# Designing a minibinder for a Streptomyces carrier domain-containing protein

Target sequence: MTMTTTQLEQQILDHLREQYAAPPESTPETTFEALEYDSLVVVELSLSLGKMYAVELEDAEIKEAGSAAGLAALLLAKGVTGVTG

Starting binder: SKELEFEMLMAEFRAIYAEGRRRLKKAIKTLDVETFKETLEFLREEVKKYEEKLLAVSESEEQARDVRKIMSVIADDLDELEREMERESGLKLN

Every structure and binding outcome here is computed; nothing was measured.

## Step 1: K69M

True or false: in the model, the binder's K69M variant binds less tightly than the parent sequence.

Prediction: True, it binds less tightly. K69, on helix 3, forms a salt bridge with target E58. Uncharged methionine loses it and only grazes target V43, while binder V73 loses contact with target D59. The parent stays.

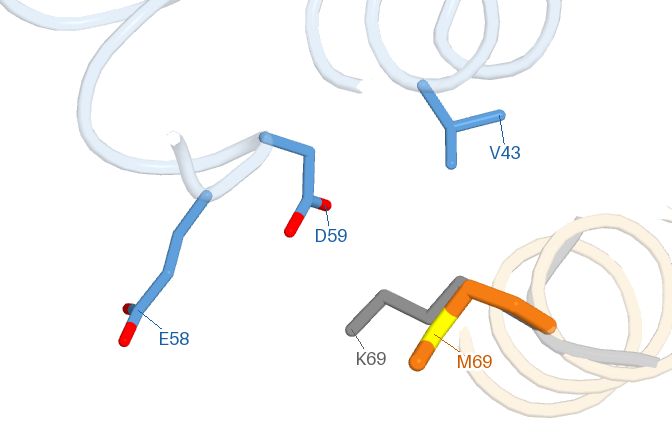
K69M near target V43, E58 and D59, with the old side chain gray, the new one orange and target residues blue. Each close-up shows one of several predicted models, with close polar atoms joined by dashes; a bond that most other predictions lack is treated as absent in the text.

## Step 2: Y17F

Does Y17F compromise predicted recognition of the target?

Prediction: No, recognition improves. Both rings rest against target D38 and L40 from helix 1, so the contacts do not explain the gain. Removing the hydroxyl may suit the nonpolar surface of L40. Y17F joins the parent sequence.

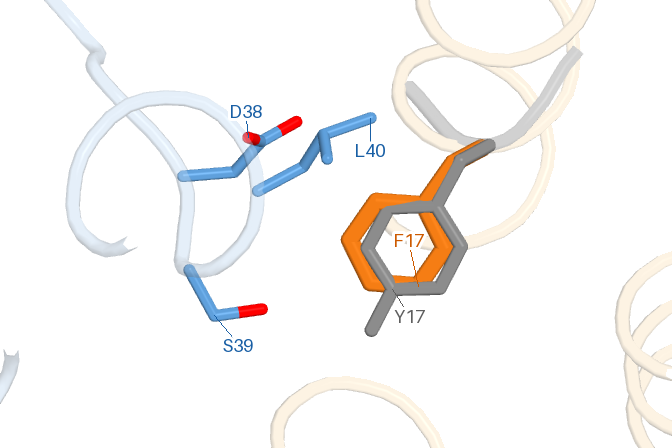
Y17F beside target D38, S39 and L40.

## Step 3: K69D

Does K69D favour modelled binding or disfavour it?

Prediction: It disfavours binding. In the current parent, K69 touches target V43 and pairs with E58 and D59. Aspartate holds no lasting contact, probably being too short and repelled by those acids. Binder V73 loses target D59, although binder R14 gains target Y20. The mutation is dropped.

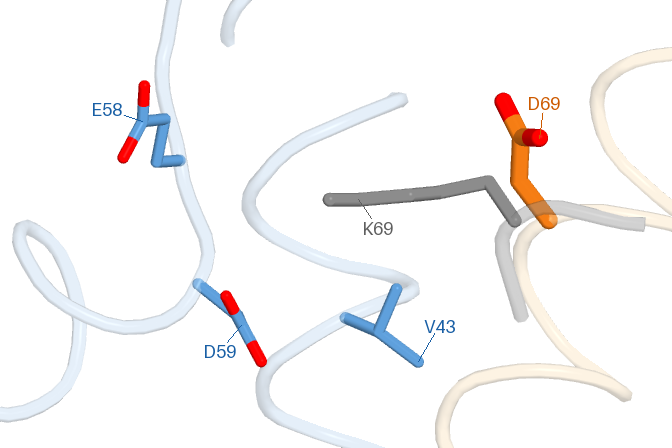
K69D with target V43, E58 and D59.

## Step 4: V73R

Up, down or flat: predicted binding after V73R?

Prediction: Flat. V73, on helix 3, lies against target V43 and D59. Arginine keeps V43 and forms salt bridges with E58 and D59, but binder I74 loses target S39. These changes may offset each other, and the parent stays.

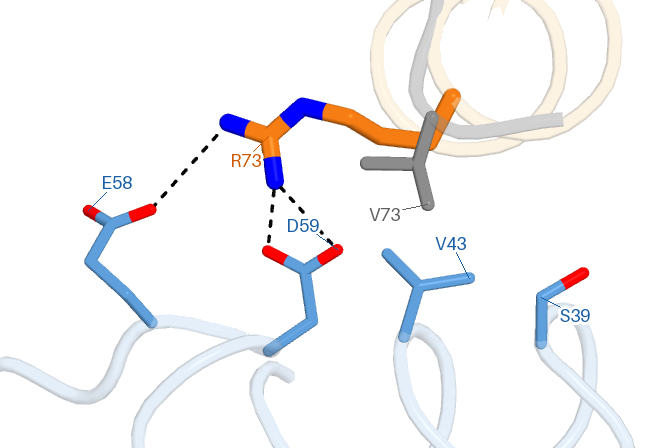
V73R with target S39, V43, E58 and D59.

## Step 5: R14N

I only have budget for variants predicted to improve binding. Does R14N qualify?

Prediction: It doesn't; binding falls sharply. R14, on helix 1, leans on target L40 and forms a salt bridge with E44. Asparagine keeps L40 but offers E44 only a hydrogen bond, and binder M10 loses E44. Both charge and reach may matter here.

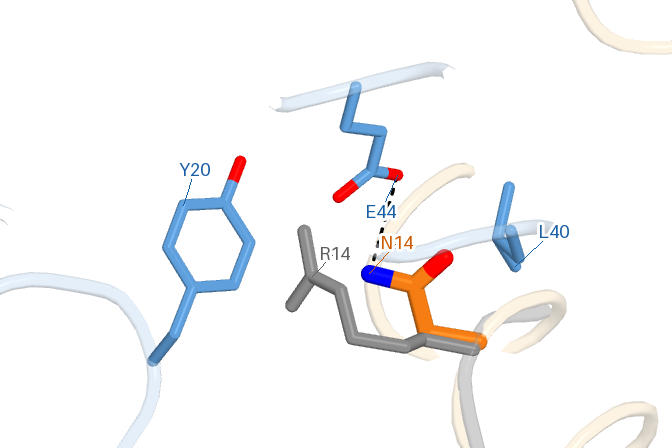
R14N near target Y20, L40 and E44.

## Step 6: F17N and D66V

True or false: the F17N, D66V variant is expected to bind less tightly than the parent sequence.

Prediction: True, far less tightly. The mutations remove the ring covering target D38 and L40, and the helix 3 aspartate that touches target L47 and pairs with K51. The variant cannot be placed reliably on the target, and neither mutation can be singled out. Both are dropped.

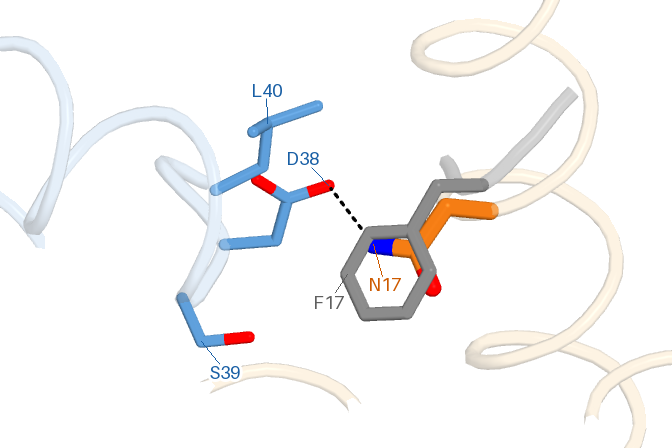
F17N with target D38, S39 and L40.

## Step 7: R14Q and D66G

Do R14Q and D66G together compromise modelled recognition?

Prediction: Yes, severely. They remove the charges that pair with target E44 and K51, and glycine may also loosen helix 3. The binding arrangement becomes uncertain, leaving no new contacts to interpret or way to divide the blame. The parent stays.

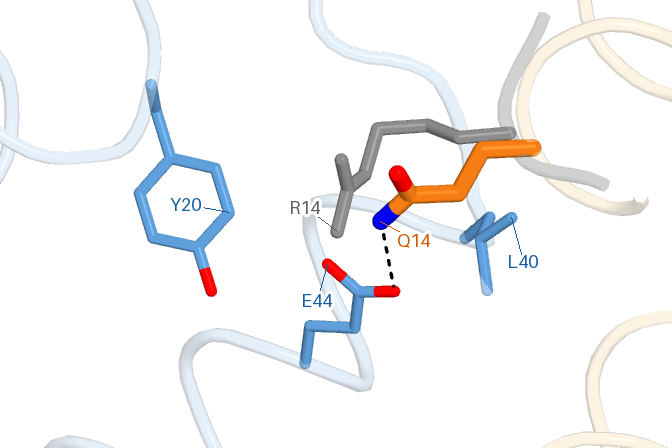
R14Q with target Y20, L40 and E44.

## Step 8: R14W

Is R14W expected to favour binding or disfavour it?

Prediction: It strongly disfavours binding, and no dependable complex emerges. Arginine lies along target L40 and ends in a charge that meets E44. Tryptophan is bulky and neutral, and plausibly cannot fill that double role. R14 is retained.

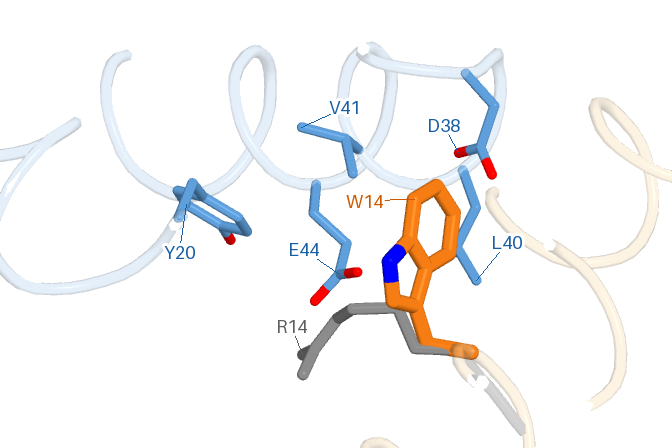
R14W, laid onto the earlier design's pose, with target Y20, D38, L40, V41 and E44.

## Step 9: I70L

Up, down or flat: computed binding after I70L?

Prediction: Down. I70, on helix 3, sits against target V43 and L47. Leucine keeps V43 but trades L47 for L40 and E44. The two side chains are the same size, so isoleucine's branching probably fits this hydrophobic patch better. I70 stays.

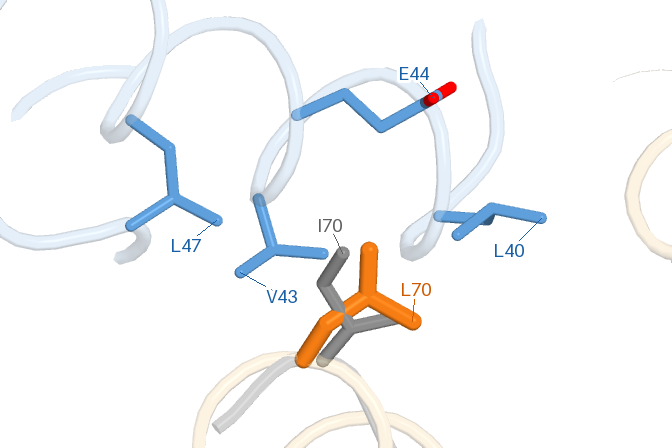
I70L among target L40, V43, E44 and L47.

## Step 10: F17V and K69R

My budget covers only predicted gains in binding. Does F17V with K69R qualify?

Prediction: It doesn't; binding drops steeply. Valine keeps target L40 but loses D38. Arginine keeps the salt bridge with target E58, gives up V43 and D59, touches L47, and hydrogen bonds to S46 and the L57 backbone. Binder V73 and I74 lose target D59 and S39, respectively. Neither mutation is tested alone, and both are dropped.

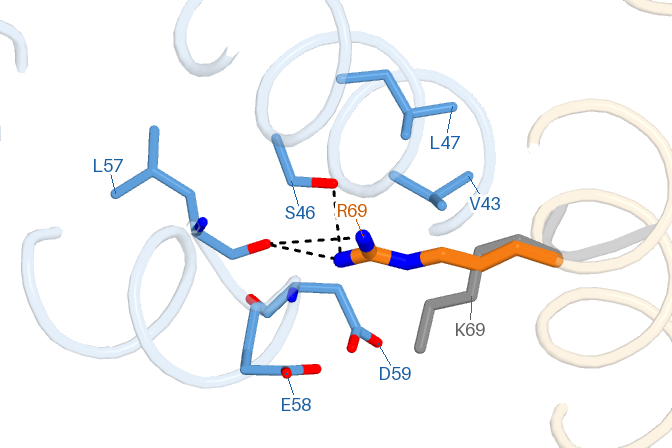
K69R with target V43, S46, L47, L57, E58 and D59.

## Step 11: A18E

True or false: A18E is predicted to bind less tightly than the parent sequence.

Prediction: True. Alanine and glutamate at this helix 1 position both merely brush target D38, and binder M10 loses target E44. A negative charge near D38 may be unwelcome even with little direct contact. The parent stays.

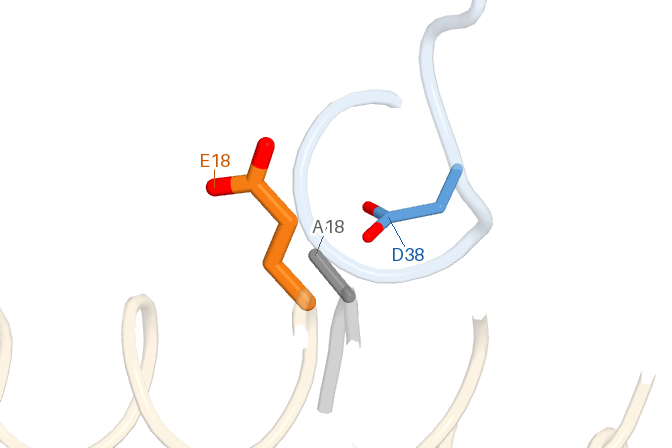
A18E near target D38.

## Step 12: K69Y

Does K69Y compromise recognition in the model?

Prediction: No, recognition is about the same. Tyrosine loses the salt bridges with target E58 and D59 but lies against V43 and L47. Binder R14 gains target Y20, while binder V73 loses D59. A broad ring may compensate for the missing charge where methionine does not. With no clear gain, K69 stays.

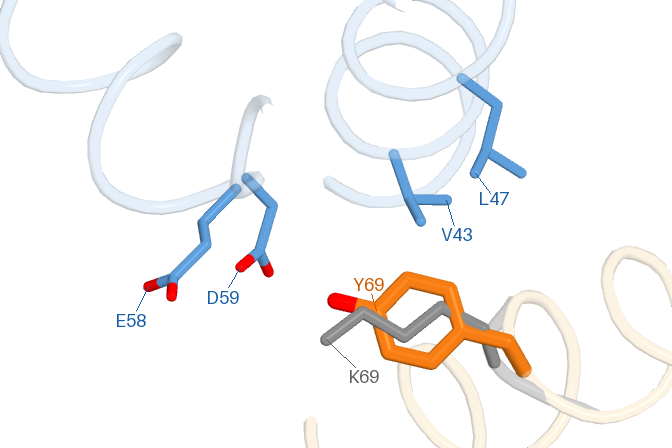
K69Y with target V43, L47, E58 and D59.

## Step 13: R14K

Does R14K favour predicted binding or disfavour it?

Prediction: It disfavours binding. Lysine preserves the contact with target L40 and the salt bridge with E44, yet binder M10 loses E44. Charge alone seems insufficient; arginine's longer reach and flat tip may organise this region better. R14 is retained.

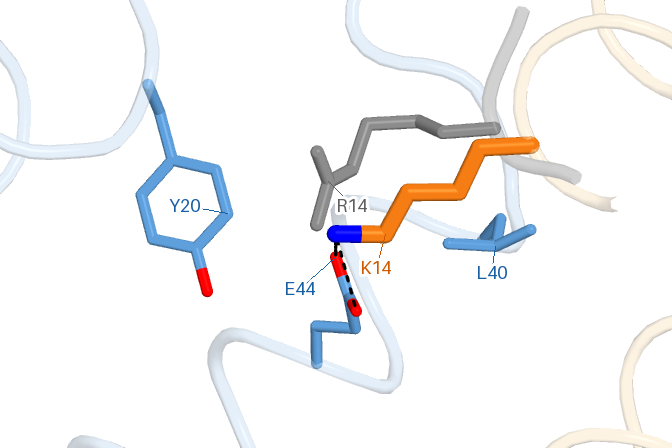
R14K beside target Y20, L40 and E44.

## Step 14: D66K

Up, down or flat: expected binding after D66K?

Prediction: Down. Lysine still touches target L47, but the salt bridge with target K51 disappears, and binder M10 loses target E44. Placing like charges together probably contributes to the loss. D66 stays.

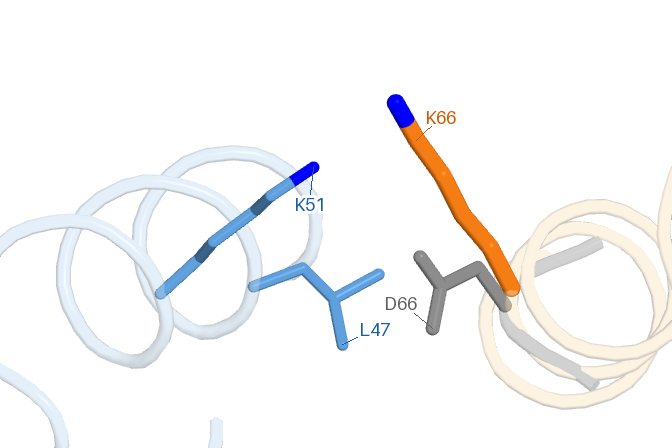
D66K with target L47 and K51.

## Step 15: D77H

I can only pay for variants with better modelled binding. Does D77H qualify?

Prediction: It doesn't; binding goes far down. D77, on helix 3, touches target S39 and hydrogen bonds to it. Histidine keeps the contact without the bond, and binder I74 loses S39. A compact carboxylate appears to suit this serine better, so the parent stays.

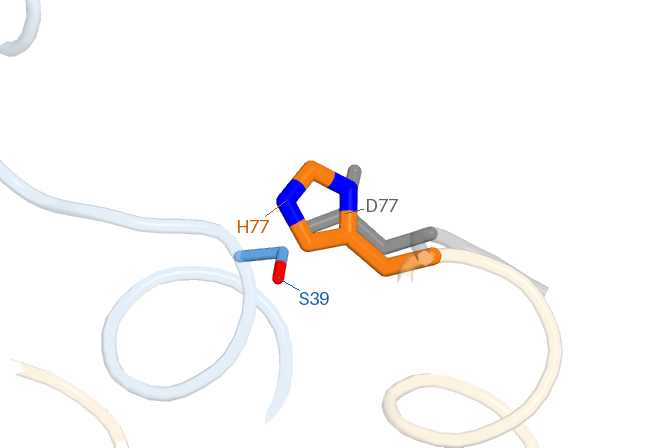
D77H beside target S39.

## Step 16: F13L and I74V

True or false: the F13L, I74V variant has weaker predicted binding than the parent sequence.

Prediction: False; it binds more tightly. Both smaller side chains, on helices 1 and 3 respectively, still touch target L40. V74 gives up target S39, and binder R14 gains target Y20. Less bulk may let the helices settle around L40, though neither mutation can take sole credit. Both join Y17F in the parent sequence.

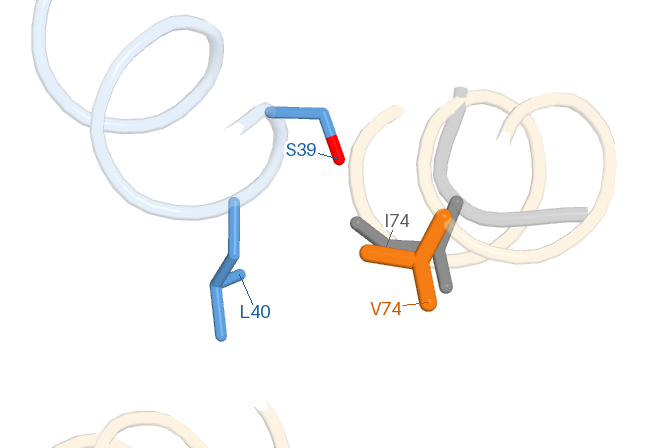
I74V with target S39 and L40.

## Step 17: V47I

Does the binder's V47I mutation compromise computed recognition?

Prediction: No, recognition is essentially unaffected. Neither valine nor isoleucine at this helix 2 position keeps contact with the target, which probably explains why an extra carbon matters so little. The parent stays.

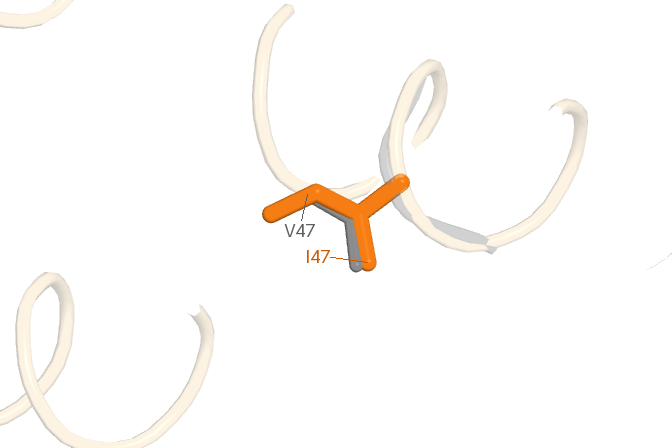
V47I, with no target residue close enough to draw.

## Step 18: L81M

In the model, does L81M favour binding or disfavour it?

Prediction: Neither, it seems. On helix 3, one hydrophobic side chain replaces another of similar size, and neither engages the target consistently. The mutation is not carried forward.

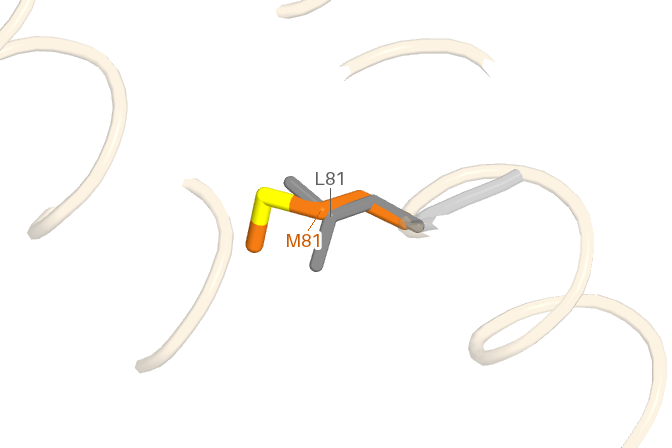
L81M, with no target residue near enough to show.

## Step 19: L13F and F17Q

Up, down or flat: predicted binding after L13F and F17Q?

Prediction: Far down. The restored F13 touches target L40, as leucine does, while glutamine keeps L40 but loses D38. Binder R21 gains a salt bridge with target D38, and binder R14 loses target V41. F13 is tolerated in earlier parents, which casts suspicion on F17Q, but the mutations are not separated. Both are dropped.

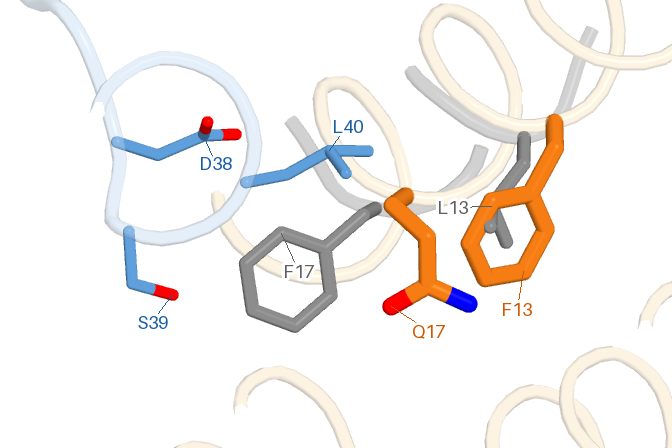
F17Q and L13F with target D38, S39 and L40.

## What this target wants from a binder

The best design comes from step 16 and carries F13L, Y17F and I74V. It has a confidently modelled interface and is predicted to bind far better than the starting binder.

Final binder: SKELEFEMLMAELRAIFAEGRRRLKKAIKTLDVETFKETLEFLREEVKKYEEKLLAVSESEEQARDVRKIMSVVADDLDELEREMERESGLKLN

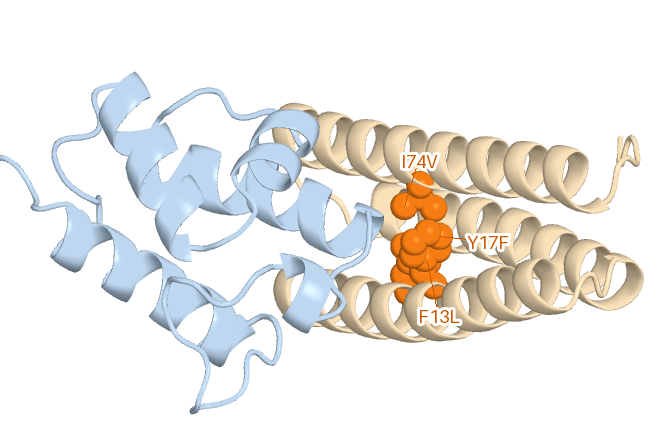
The whole final complex, with the target pale blue, the binder pale orange and side chains that differ from the start as orange spheres.

The predictions favour a closely fitted hydrophobic centre. Binder L13, F17 and V74 surround target L40, with phenylalanine preferred to tyrosine at 17 and the smaller residues at 13 and 74 favoured as a pair. Binder I70 covers target V43 and L47, with V73 also against V43.

Around that centre, they favour specific polar partners: binder R14 for target E44, D66 for target K51 and D77 for target S39. R14 also touches target Y20, L40 and V41, while binder M10 supports the contact with E44. Binder K69 pairs with target E58, although tyrosine does about as well there.

The models argue against replacing R14, even with lysine, and against leucine at 70 or histidine at 77. They also discourage putting like charges together, as with an acid at binder 18 or 69 or lysine at 66. Every variant lacking a ring at 17 fares much worse, though each carries a second mutation. Extra salt bridges, as with V73R, do not by themselves promise better predicted binding.